# Mutating an antibody Fv against a RimJ/RimL acetyltransferase

The target is a RimJ/RimL-family protein N-acetyltransferase from Actinomycetes.

Target sequence: MIWTVATATGRLVVREQLEPDDEPGLLELFAACDDWFEATTGGPSGPGDVQSLFYALPEGASFEDKRLFTIRDGEKIVGLIDAVLGHPHRTAVAVGLFLVAPSHRGRGVGAAVARVLLDEARESGLDTVTASAHNAWPPGQAFLRTLGFTVGPPAEPSGNRATAAGETPARRATLTLQP

Starting Fv, with VH and VL each numbered sequentially: VH: QVQLQESGPGLVAPSQSLSITCTVSGFSSKDFPINWVRQPPGKGLEWLGMIIGGGTIHYNSALKSRLSISKDNSKSQVFLKMNSLHTDDTARYYCARFYFLTPQYWGQGTTVTVSS VL: DIVLTQSPASLSASVGETVTITCRASGNIKLFLAWYQQKQGKSPQLLVYYTSDPGDGVPSRFSGSGSGTQYSLKINSLQPDDFGSYYCQHATSSTTFGGGTKLEIK

In silico complex, binder last:
């Protein structure tokens, strides 16, 4: 699926599903987001972080329910959203990653895209969105609060993705979607 | 040139452990997933597990209790260990490098026979 | 975990014929399906990835198609060197292979 989103930086395209040709652009996006990677994992991004988009799932989740979205400014990938439908329960969606390139931060791009996708989730009958915000990355916490999420205290990471050495505790954030 | 080579024990007794080393060259093991796959004689391919570039490990759920995968990036080596061997574990064992969810480059494989 | 069901399990065909092998997934695999050829005594070789993209150096007579849960490998104009086993494969946090199809020359 494809959405066109009007933003302060112009019209951006949100596209569902990654393809093999997207890997170079994702490597560039992740390198541009090394500030986030340094803060949350203790080091810069590498190819393994892009690979994790395809291989990582929460326990009990199915690949069929995984949703990967790119945010595009022309041909350039400027953002990425990683979500899993039906987790932790049938009418929920869990957002594992929401990145925006530094060139597009602070201009309402993330919020504009998130609102389009939240509206889609609501129209699909989902009632709950969960996300993680790293304690060491306050901009992520602020972003989620702007969208109406309740951001909880730092907690032990769940699953095997968050127990790697050098990673910081994450906060569970929850949004209830109203029909 | 991308190359993978498996090195294993050849013959192992039942109830013992198996250790296989995958030595890679032509790429950095920190950059690509490395998978372990086996093939019993005359049978199909069975995935055992993988270690991704960042070090996270995924196992075949049916074999998870007996498997251990690790790597040493400084030596360009990936390791497979399997405990409590049965004769059914007789197979050719492969390591393979993935590109975009697809094993693209395979080692030659090493045959492990589990027999008294 | 996704289960891949491959059919037929074996197939006999003559040089010059066109054959089709199918792979059915237990859930939607979103085009993330690959096909491999394995000749007797050799390692598997990539033929097709992402449903229809050819592997490096793979002849155009090998083609893949499909969507959702249903996928196919088509081999046009069989050559003597095409006999062997064929496997479909899907990967996520785990990797699964189809049971294989043995292609024999009549």
């Amino acid at each position: 699926m494809i959405w066109t989103v009007a933003t302060a930086t112009g019209r951006l395209v949100v596209r569902e599903q990654l393809e093999p040709d997207d890997e170079p652009g994702l490597l560039e996006l992740f390198a541009a987001c090394d500030d986030w990677f340094e803060a949350t994992t203790g080091g810069p991004s590498g190819p393994g972080d892009v690979q994790s988009l395809f291989y990582a799932l929460p326990e009990g989740a199915s690949f069929e329910d995984k949703r990967l979205f790119t945010i595009r400014d022309g041909e350039k990938i400027v953002g990425l959203i990683d979500a899993v439908l039906g987790h932790p329960h049938r009418t929920a969606v869990a957002v594992g990653l929401f990145l925006v390139a530094p060139s597009h931060r602070g201009r309402g791009v993330g919020a504009a895209v998130a609102r389009v996708l939240l509206d889609e989730a609501r129209e699909s009958g989902l009632d709950t969105v969960t996300a993680s915000a790293h304690n060491a990355w306050p901009p992520g916490q602020a972003f989620l609060r702007t969208l109406g999420f309740t951001v909880g205290p730092p907690a032990e990471p769940s699953g095997n993705r968050a127990t790697a050495a050098g990673e910081t505790p994450a906060r569970r954030a929850t949004l209830t979607l109203q029909p | 040139q991308v190359q993978l080579q498996e090195s294993g024990p050849g013959l192992v007794a039942p109830s013992q452990s198996l250790s296989i080393t995958c030595t890679v060259s032509g790429f950095s093991s920190k950059d690509f997933p490395i998978n372990w796959v086996r093939q019993p004689p005359g049978k199909g391919l069975e995935w055992l597990g993988m270690i991704i570039g960042g070090g996270t490990i995924h196992y075949n759920s049916a074999l998870k209790s007996r498997l251990s995968i690790s790597k040493d990036n400084s030596k360009s080596q990936v390791f497979l260990k399997m405990n409590s061997l049965h004769t059914d574990d007789t197979a050719r064992y492969y390591c393979a490098r993935f590109y975009f969810l697809t094993p693209q480059y395979w080692g030659q494989g090493t045959t492990v026979t589990v027999s008294s | 975990d996704i289960v891949l069901t491959q059919s037929p399990a074996s197939l006999s065909a003559s040089v010059g014929e066109t054959v089709t092998i199918t792979c059915r997934a237990s859930g939607n695999i979103k085009l993330f399906l690959a096909w491999y050829q394995q000749k007797q005594g050799k390692s598997p070789q990539l033929l097709v990835y992402y449903t229809s993209d050819p592997g490096d150096g793979v002849p155009s007579r090998f083609s893949g198609s499909g969507s959702g849960t249903q996928y196919s490998l088509k081999i046009n104009s069989l050559q003597p060197d095409d006999f062997g086993s064929y496997y479909c494969q899907h990967a996520t946090s785990s990797t699964t292979f189809g049971g294989g199809t043995k292609l024999e020359i009549k």

All structures and binding effects described here are computed predictions, not measurements.

## VL N28→Y + VL Y50→R

VL N28 rests against target E64 and hydrogen-bonds to it through its backbone. VL Y50 bonds to target Q17 and lies against E19 and P20. What happens when they become tyrosine and arginine?

Prediction: The pair is expected to hurt badly, so the starting design remains the running best. No reliable bound structure emerges, leaving no new contacts to explain the loss.

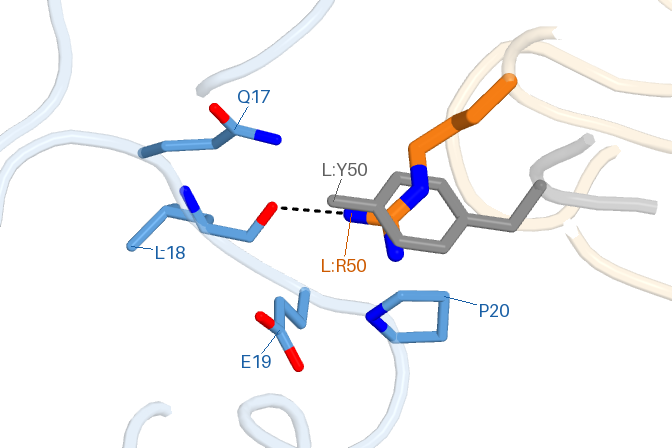
VL Y50→R, with the old side chain gray, the new one orange, and target Q17, L18, E19 and P20 blue. Dashes in these pictures mark polar contacts in a single prediction; the description keeps to bonds found in a majority of the models.

## VL K30→R + VL T92→G

VL K30 hydrogen-bonds to target Q17, F63 and K66, touches F63 and E64, and sits near the similarly positive R67. VL T92 also touches F63. How do arginine and glycine compare?

Prediction: Little changes, and neither mutation is kept. Arginine retains the Q17 and K66 bonds and stays near R67, while glycine only grazes F63 and E64. New packing by VL I2 and VL F32 may offset the contact lost around F63.

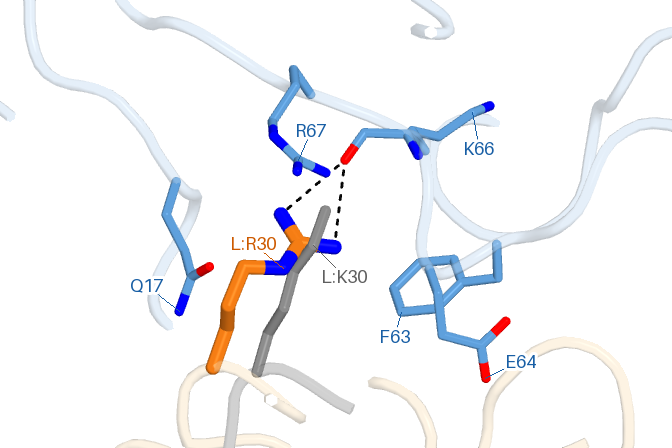
VL K30→R beside target Q17, F63, E64, K66 and R67.

## VH F98→V + VL Y50→R

VH F98, in CDR-H3, leans on target Y55, while VL Y50 meets target Q17, E19 and P20. Can valine and arginine take their places?

Prediction: The calculation strongly disfavors this variant, which is dropped. Once again, the complex cannot be modelled reliably. Suspicion falls on the shared VL Y50→R, although it is not tested alone.

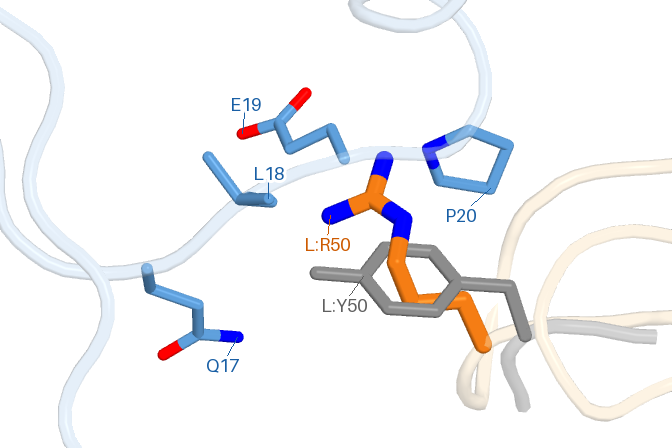
VL Y50→R beside target Q17, L18, E19 and P20.

## VH F100→L + VL Y49→L

VH F100 contacts target E19, P20 and F54, and the framework residue VL Y49 also touches P20. What if both rings become leucine?

Prediction: This is expected to hurt greatly, and the starting design stands. No dependable binding arrangement is found. Leucine is hydrophobic but lacks the flat face that suits packing against proline, which may matter at either position.

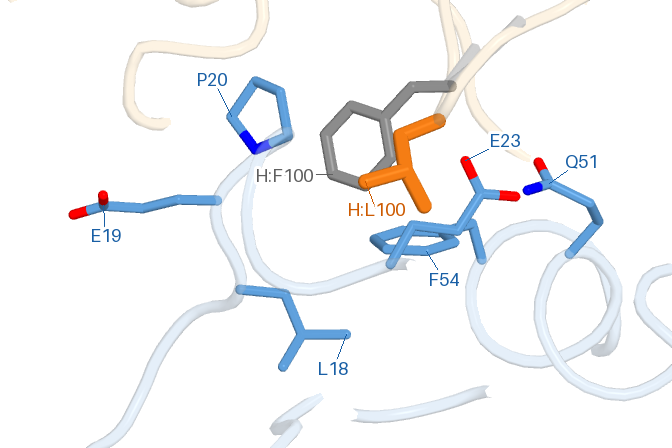
VH F100→L among target E19, P20, E23, Q51 and F54.

## VH G53→H + VL T92→G

VH G53, in CDR-H2, makes no consistent target contact, and VL T92 touches target F63. What comes of adding one side chain and removing the other?

Prediction: The pair is expected to help and becomes the running best. Histidine settles against target G48 and hydrogen-bonds to D49, while glycine merely brushes F54, Y55 and F63. The new polar contact is a plausible cause, but neither mutation is isolated.

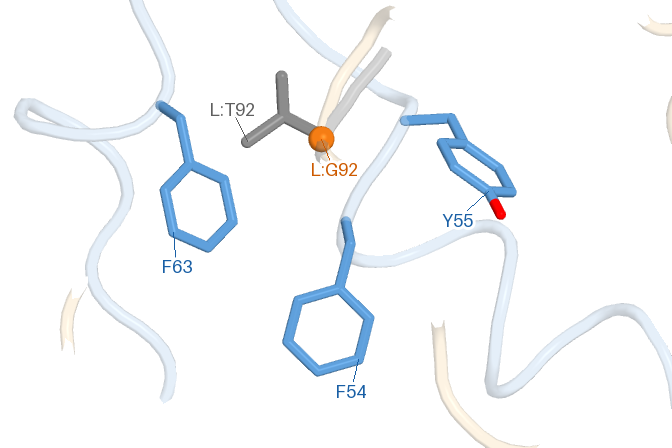
VL T92→G near target F54, Y55 and F63.

## VH F100→W

In the running best, VH F100 lies against target L18, E19, P20 and F54. How does the site respond to a larger ring?

Prediction: Tryptophan is favored by the calculation and carried forward. It keeps those contacts, reaches target E23, V50 and Q51, and hydrogen-bonds to E23 by its side chain and Q51 by its backbone. Meanwhile, VH H53 trades packing against target G48 for packing and a bond at S52. This single mutation earns the credit, probably because indole offers both a broader surface and an NH donor suited to a carboxylate.

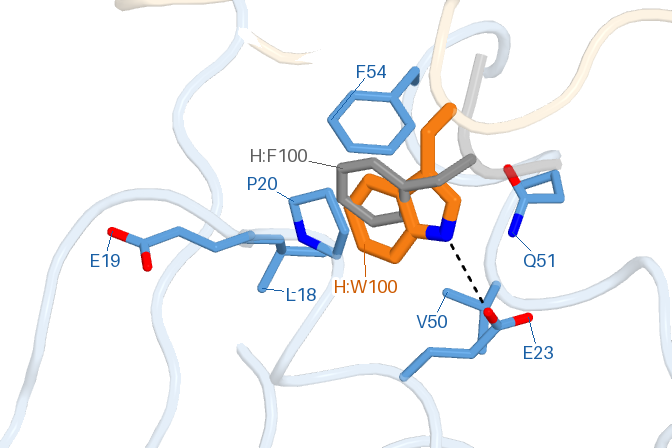
VH F100→W among target L18, E19, P20, E23, V50, Q51 and F54.

## VH M50→Y + VH L101→V

VH M50 touches target Y55, and VH L101 spans target F54, Y55 and F63. Do tyrosine and valine suit this aromatic patch?

Prediction: They are heavily disfavored, and the running best is unchanged. Tyrosine still meets Y55, but valine reaches only F54 and Y55. VH Y99 also loses target E23, and VH H53 its packing against target S52. Valine may be too short, or tyrosine bulky enough to displace neighboring loops.

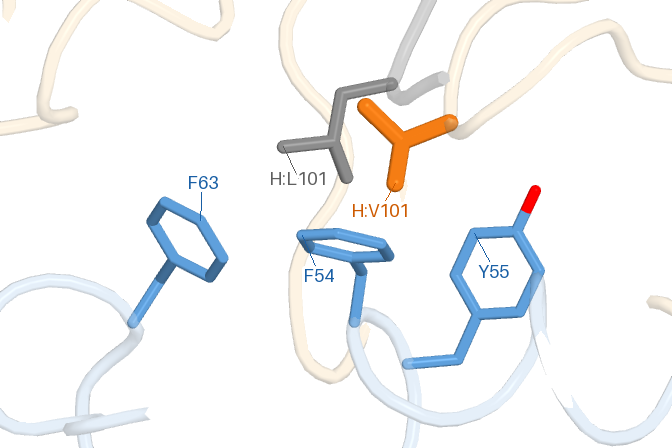
VH L101→V beside target F54, Y55 and F63.

## VH F98→D + VL F32→Y

VH F98 rests on target Y55, and VL F32, in CDR-L1, on target F54 and F63. What follows when both positions become more polar?

Prediction: The calculation favors the pair, making it the running best. Aspartate stays against Y55 and gains a hydrogen bond, a natural pairing of carboxylate and phenol. VL Y32 contacts target Q17 and F63, and VL Y50 adds a bond to the backbone of target L18. Better polar pairing may explain the gain, though each mutation's share is unknown.

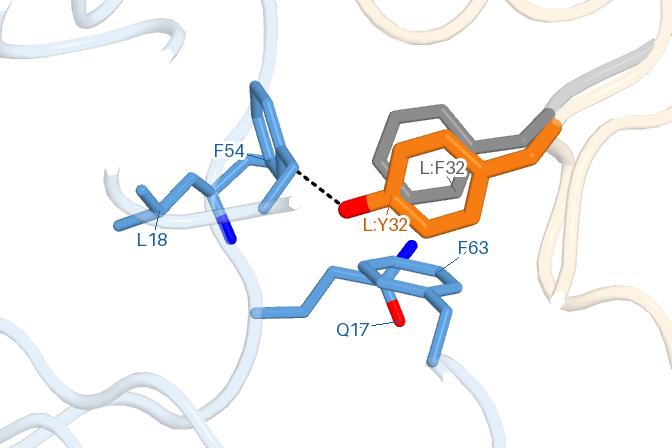
VL F32→Y near target Q17, L18, F54 and F63.

## VH W100→F + VH T102→L

VH W100 covers target L18, E19, P20 and F54 and bonds to E23 and Q51. VH T102 has no lasting contact. What do phenylalanine and leucine do here?

Prediction: They are expected to hurt and are not kept. Phenylalanine holds on to F54 and Q51 but gives up the L18–P20 stretch and the E23 bond, while leucine hardly reaches target Y55. Losing the indole is the likely cause, given the earlier single mutation.

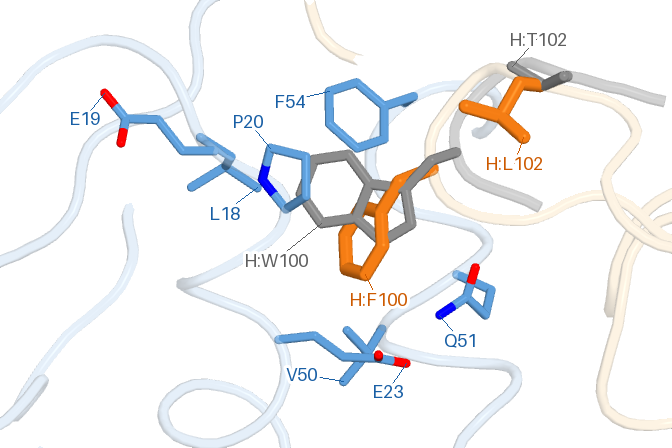
VH W100→F + VH T102→L with target L18, E19, P20, E23, V50, Q51 and F54.

## VL Y49→H + VL Y50→L

Both tyrosines touch target P20, and VL Y50 also contacts target E19 and bonds to Q17 and L18. Can histidine and leucine serve instead?

Prediction: This variant is strongly disfavored and set aside. Histidine loses steady contact, and leucine retains only P20. VH W100 loses its bonds to target E23 and Q51, and VL K30 its bond to Q17, although CDR-H2 gains contacts. One or both tyrosines may help seat the wider interface.

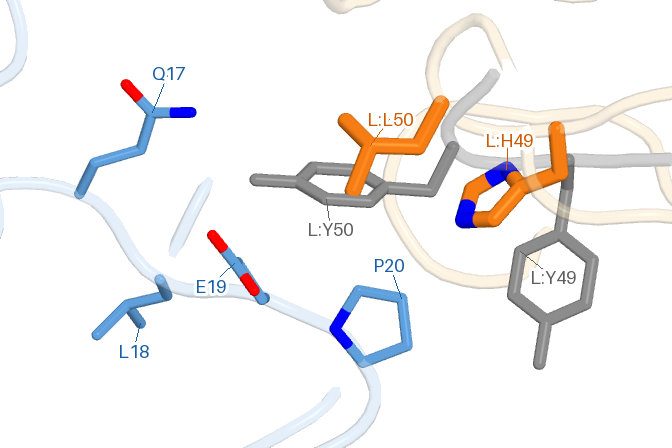
VL Y49→H + VL Y50→L beside target Q17, L18, E19 and P20.

## VL Y32→R

VL Y32 sits against target Q17 and F63. What does a flexible, positive side chain do there?

Prediction: Arginine is expected to hurt, so tyrosine stays. The arginine only skims Q17, and VH L101 loses F63, though VH H58 picks it up. A long, charged side chain may fit poorly beside this aromatic patch.

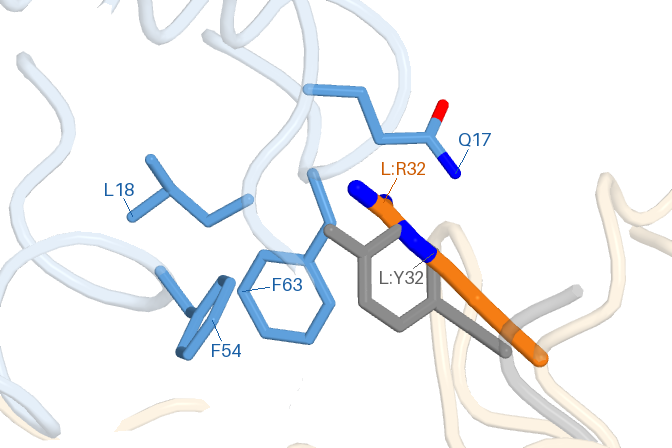
VL Y32→R near target Q17, L18, F54 and F63.

## VH Q104→E

VH Q104 belongs to CDR-H3 but has no regular partner on the target. Does a negative charge matter here?

Prediction: The calculation is essentially indifferent, and glutamine stays. Glutamate also makes no steady contact, which probably explains why.

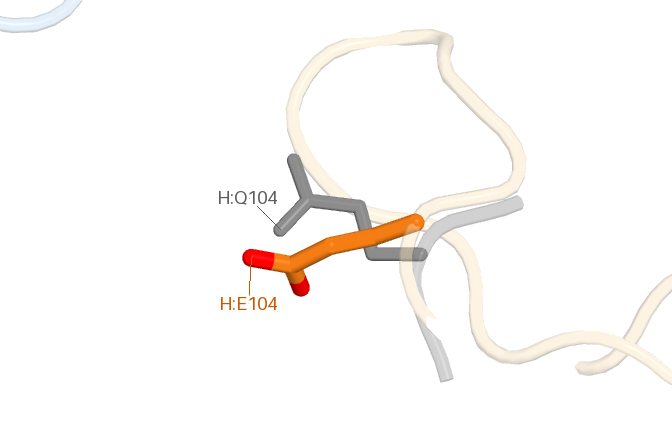
VH Q104→E, with no target residue near enough to draw.

## VH F32→N + VL D53→R

VH F32 has no stable target contact. VL D53, in CDR-L2, touches target P20 and lies near the similarly negative D21. What comes of asparagine at the first site and a charge reversal at the second?

Prediction: The result is about even, and neither is adopted. Arginine forms salt bridges with target E19 and D21, asparagine remains unengaged, and VH P33 loses target Y55 while VL K30 gains bonds to the target backbone. These contacts do not clearly explain the lack of benefit.

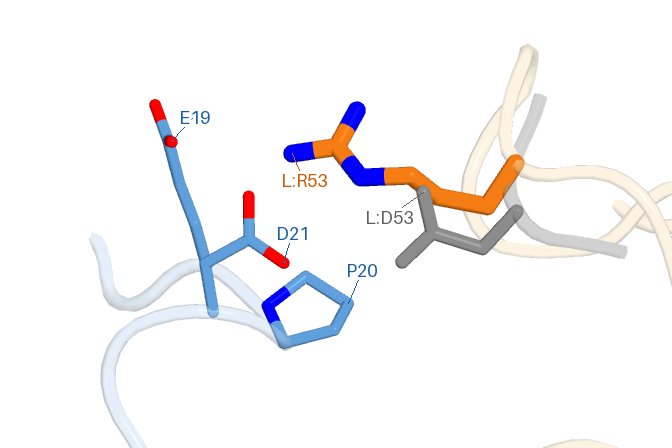
VL D53→R beside target E19, P20 and D21.

## VL Y32→R + VL S93→P

VL Y32 contacts target Q17 and F63, and VL S93, in CDR-L3, touches target S62. How does arginine fare when paired with proline?

Prediction: The calculation disfavors the combination, leaving the running best in place. Arginine touches F63 but not Q17, and proline meets target F63 and E64 instead of S62. Since arginine is disfavored alone, it probably contributes here too.

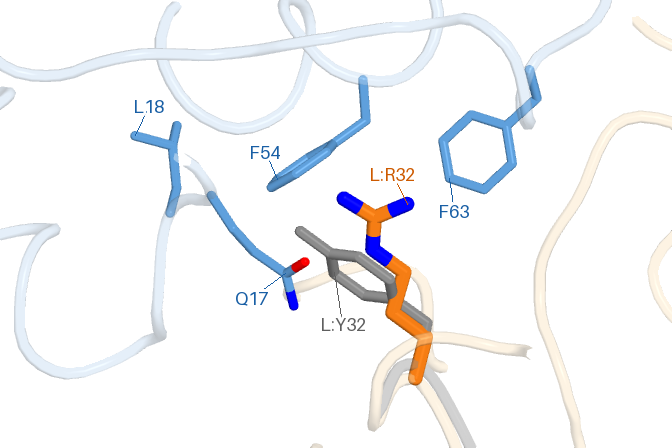
VL Y32→R with target Q17, L18, F54 and F63.

## VL D53→Y + VL S93→D

VL D53 still lies against target P20 and near D21, and VL S93 against target S62. What if the first becomes tyrosine and the second aspartate?

Prediction: Together they are expected to help, and both join the running best. Tyrosine lies against target P20 and D21 and hydrogen-bonds to E19 and D21, while the new aspartate bonds to S62. As arginine at VL 53 brought no net gain in its pairing, relieving repulsion may not suffice. Ring packing or the new bonds could supply the difference.

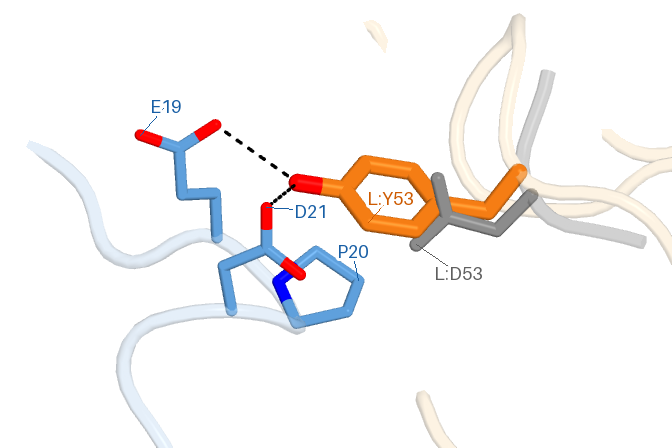
VL D53→Y beside target E19, P20 and D21.

## VH T56→N + VH I57→T

Neither of these CDR-H2 residues consistently touches the target. Do asparagine and threonine alter that?

Prediction: No appreciable effect is expected, and the pair is not retained. Neither new side chain finds a steady partner, suggesting that this part of the loop contributes little.

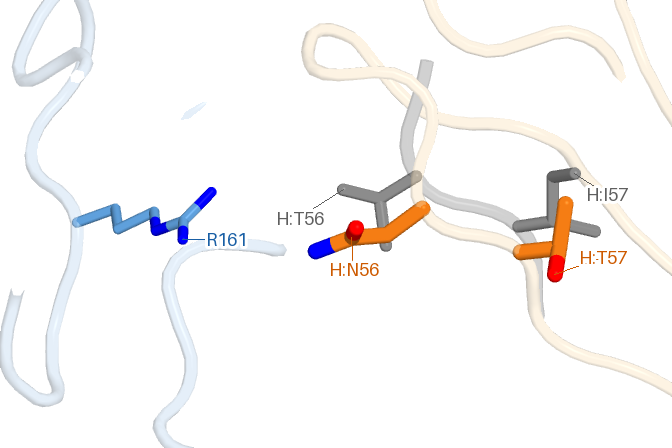
VH T56→N + VH I57→T with target R161.

## VL Y32→T + VL Y50→F

VL Y32 now touches target Q17, F54 and F63. VL Y50 bonds to target Q17 and L18 and rests on E19 and P20. What happens when one loses its ring and the other its hydroxyl?

Prediction: The variant comes out roughly level with the running best, which stays. Threonine disengages, phenylalanine keeps E19 and P20 without the hydrogen bonds, and VH W100 adds packing against target E23. This suggests that VL 50 depends more on its ring than its hydroxyl, and that arginine's cost at VL 32 reflects more than a missing ring.

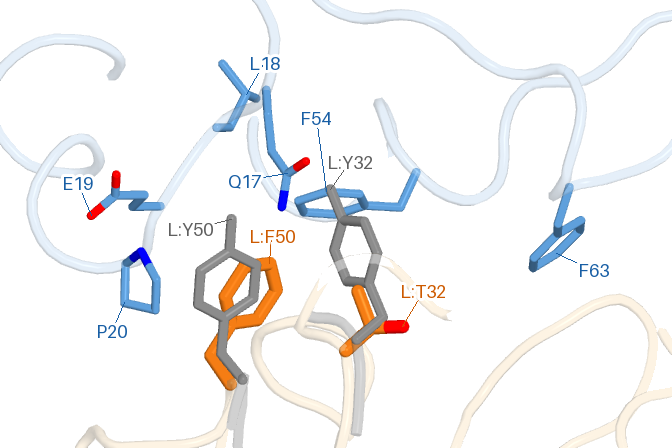
VL Y32→T + VL Y50→F with target Q17, L18, E19, P20, F54 and F63.

## What does this target want from a binder?

The best design overall carries VH G53→H + VH F98→D + VH F100→W + VL F32→Y + VL D53→Y + VL T92→G + VL S93→D. The calculation favors it strongly over the start and models its interface with confidence.

Final sequence: VH: QVQLQESGPGLVAPSQSLSITCTVSGFSSKDFPINWVRQPPGKGLEWLGMIIHGGTIHYNSALKSRLSISKDNSKSQVFLKMNSLHTDDTARYYCARDYWLTPQYWGQGTTVTVSS VL: DIVLTQSPASLSASVGETVTITCRASGNIKLYLAWYQQKQGKSPQLLVYYTSYPGDGVPSRFSGSGSGTQYSLKINSLQPDDFGSYYCQHAGDSTTFGGGTKLEIK

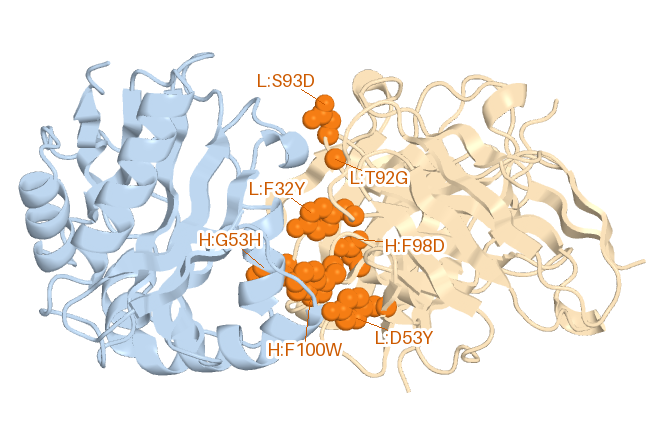
The final complex, with the target pale blue, the binder pale orange, and side chains that differ from the start as orange spheres.

The predictions favor aromatic side chains around target P20, with hydrogen-bond donors for the acids nearby. The clearest case is tryptophan at VH 100, which spans target L18–P20 and F54 and bonds to E23. The favored design adds tyrosines at VL 49, VL 50 and VL 53, although phenylalanine appears tolerable at VL 50.

Against target F54, Y55 and F63, the predictions support keeping VH L101 and VH M50 for hydrophobic packing. Polar partners complete the interface: VH D98 for target Y55, VH H53 for target S52, and VL D93 for target S62. Each of these polar residues arrives with another mutation, so its individual value is uncertain.

The calculation disfavors arginine at VL 32, the pair VH M50→Y + VH L101→V, and every tested pair that removes the ring at VH 100 or VL 50. It finds little to gain from the mutations at VH 56, VH 57 and VH 104, which make no steady contact with the target.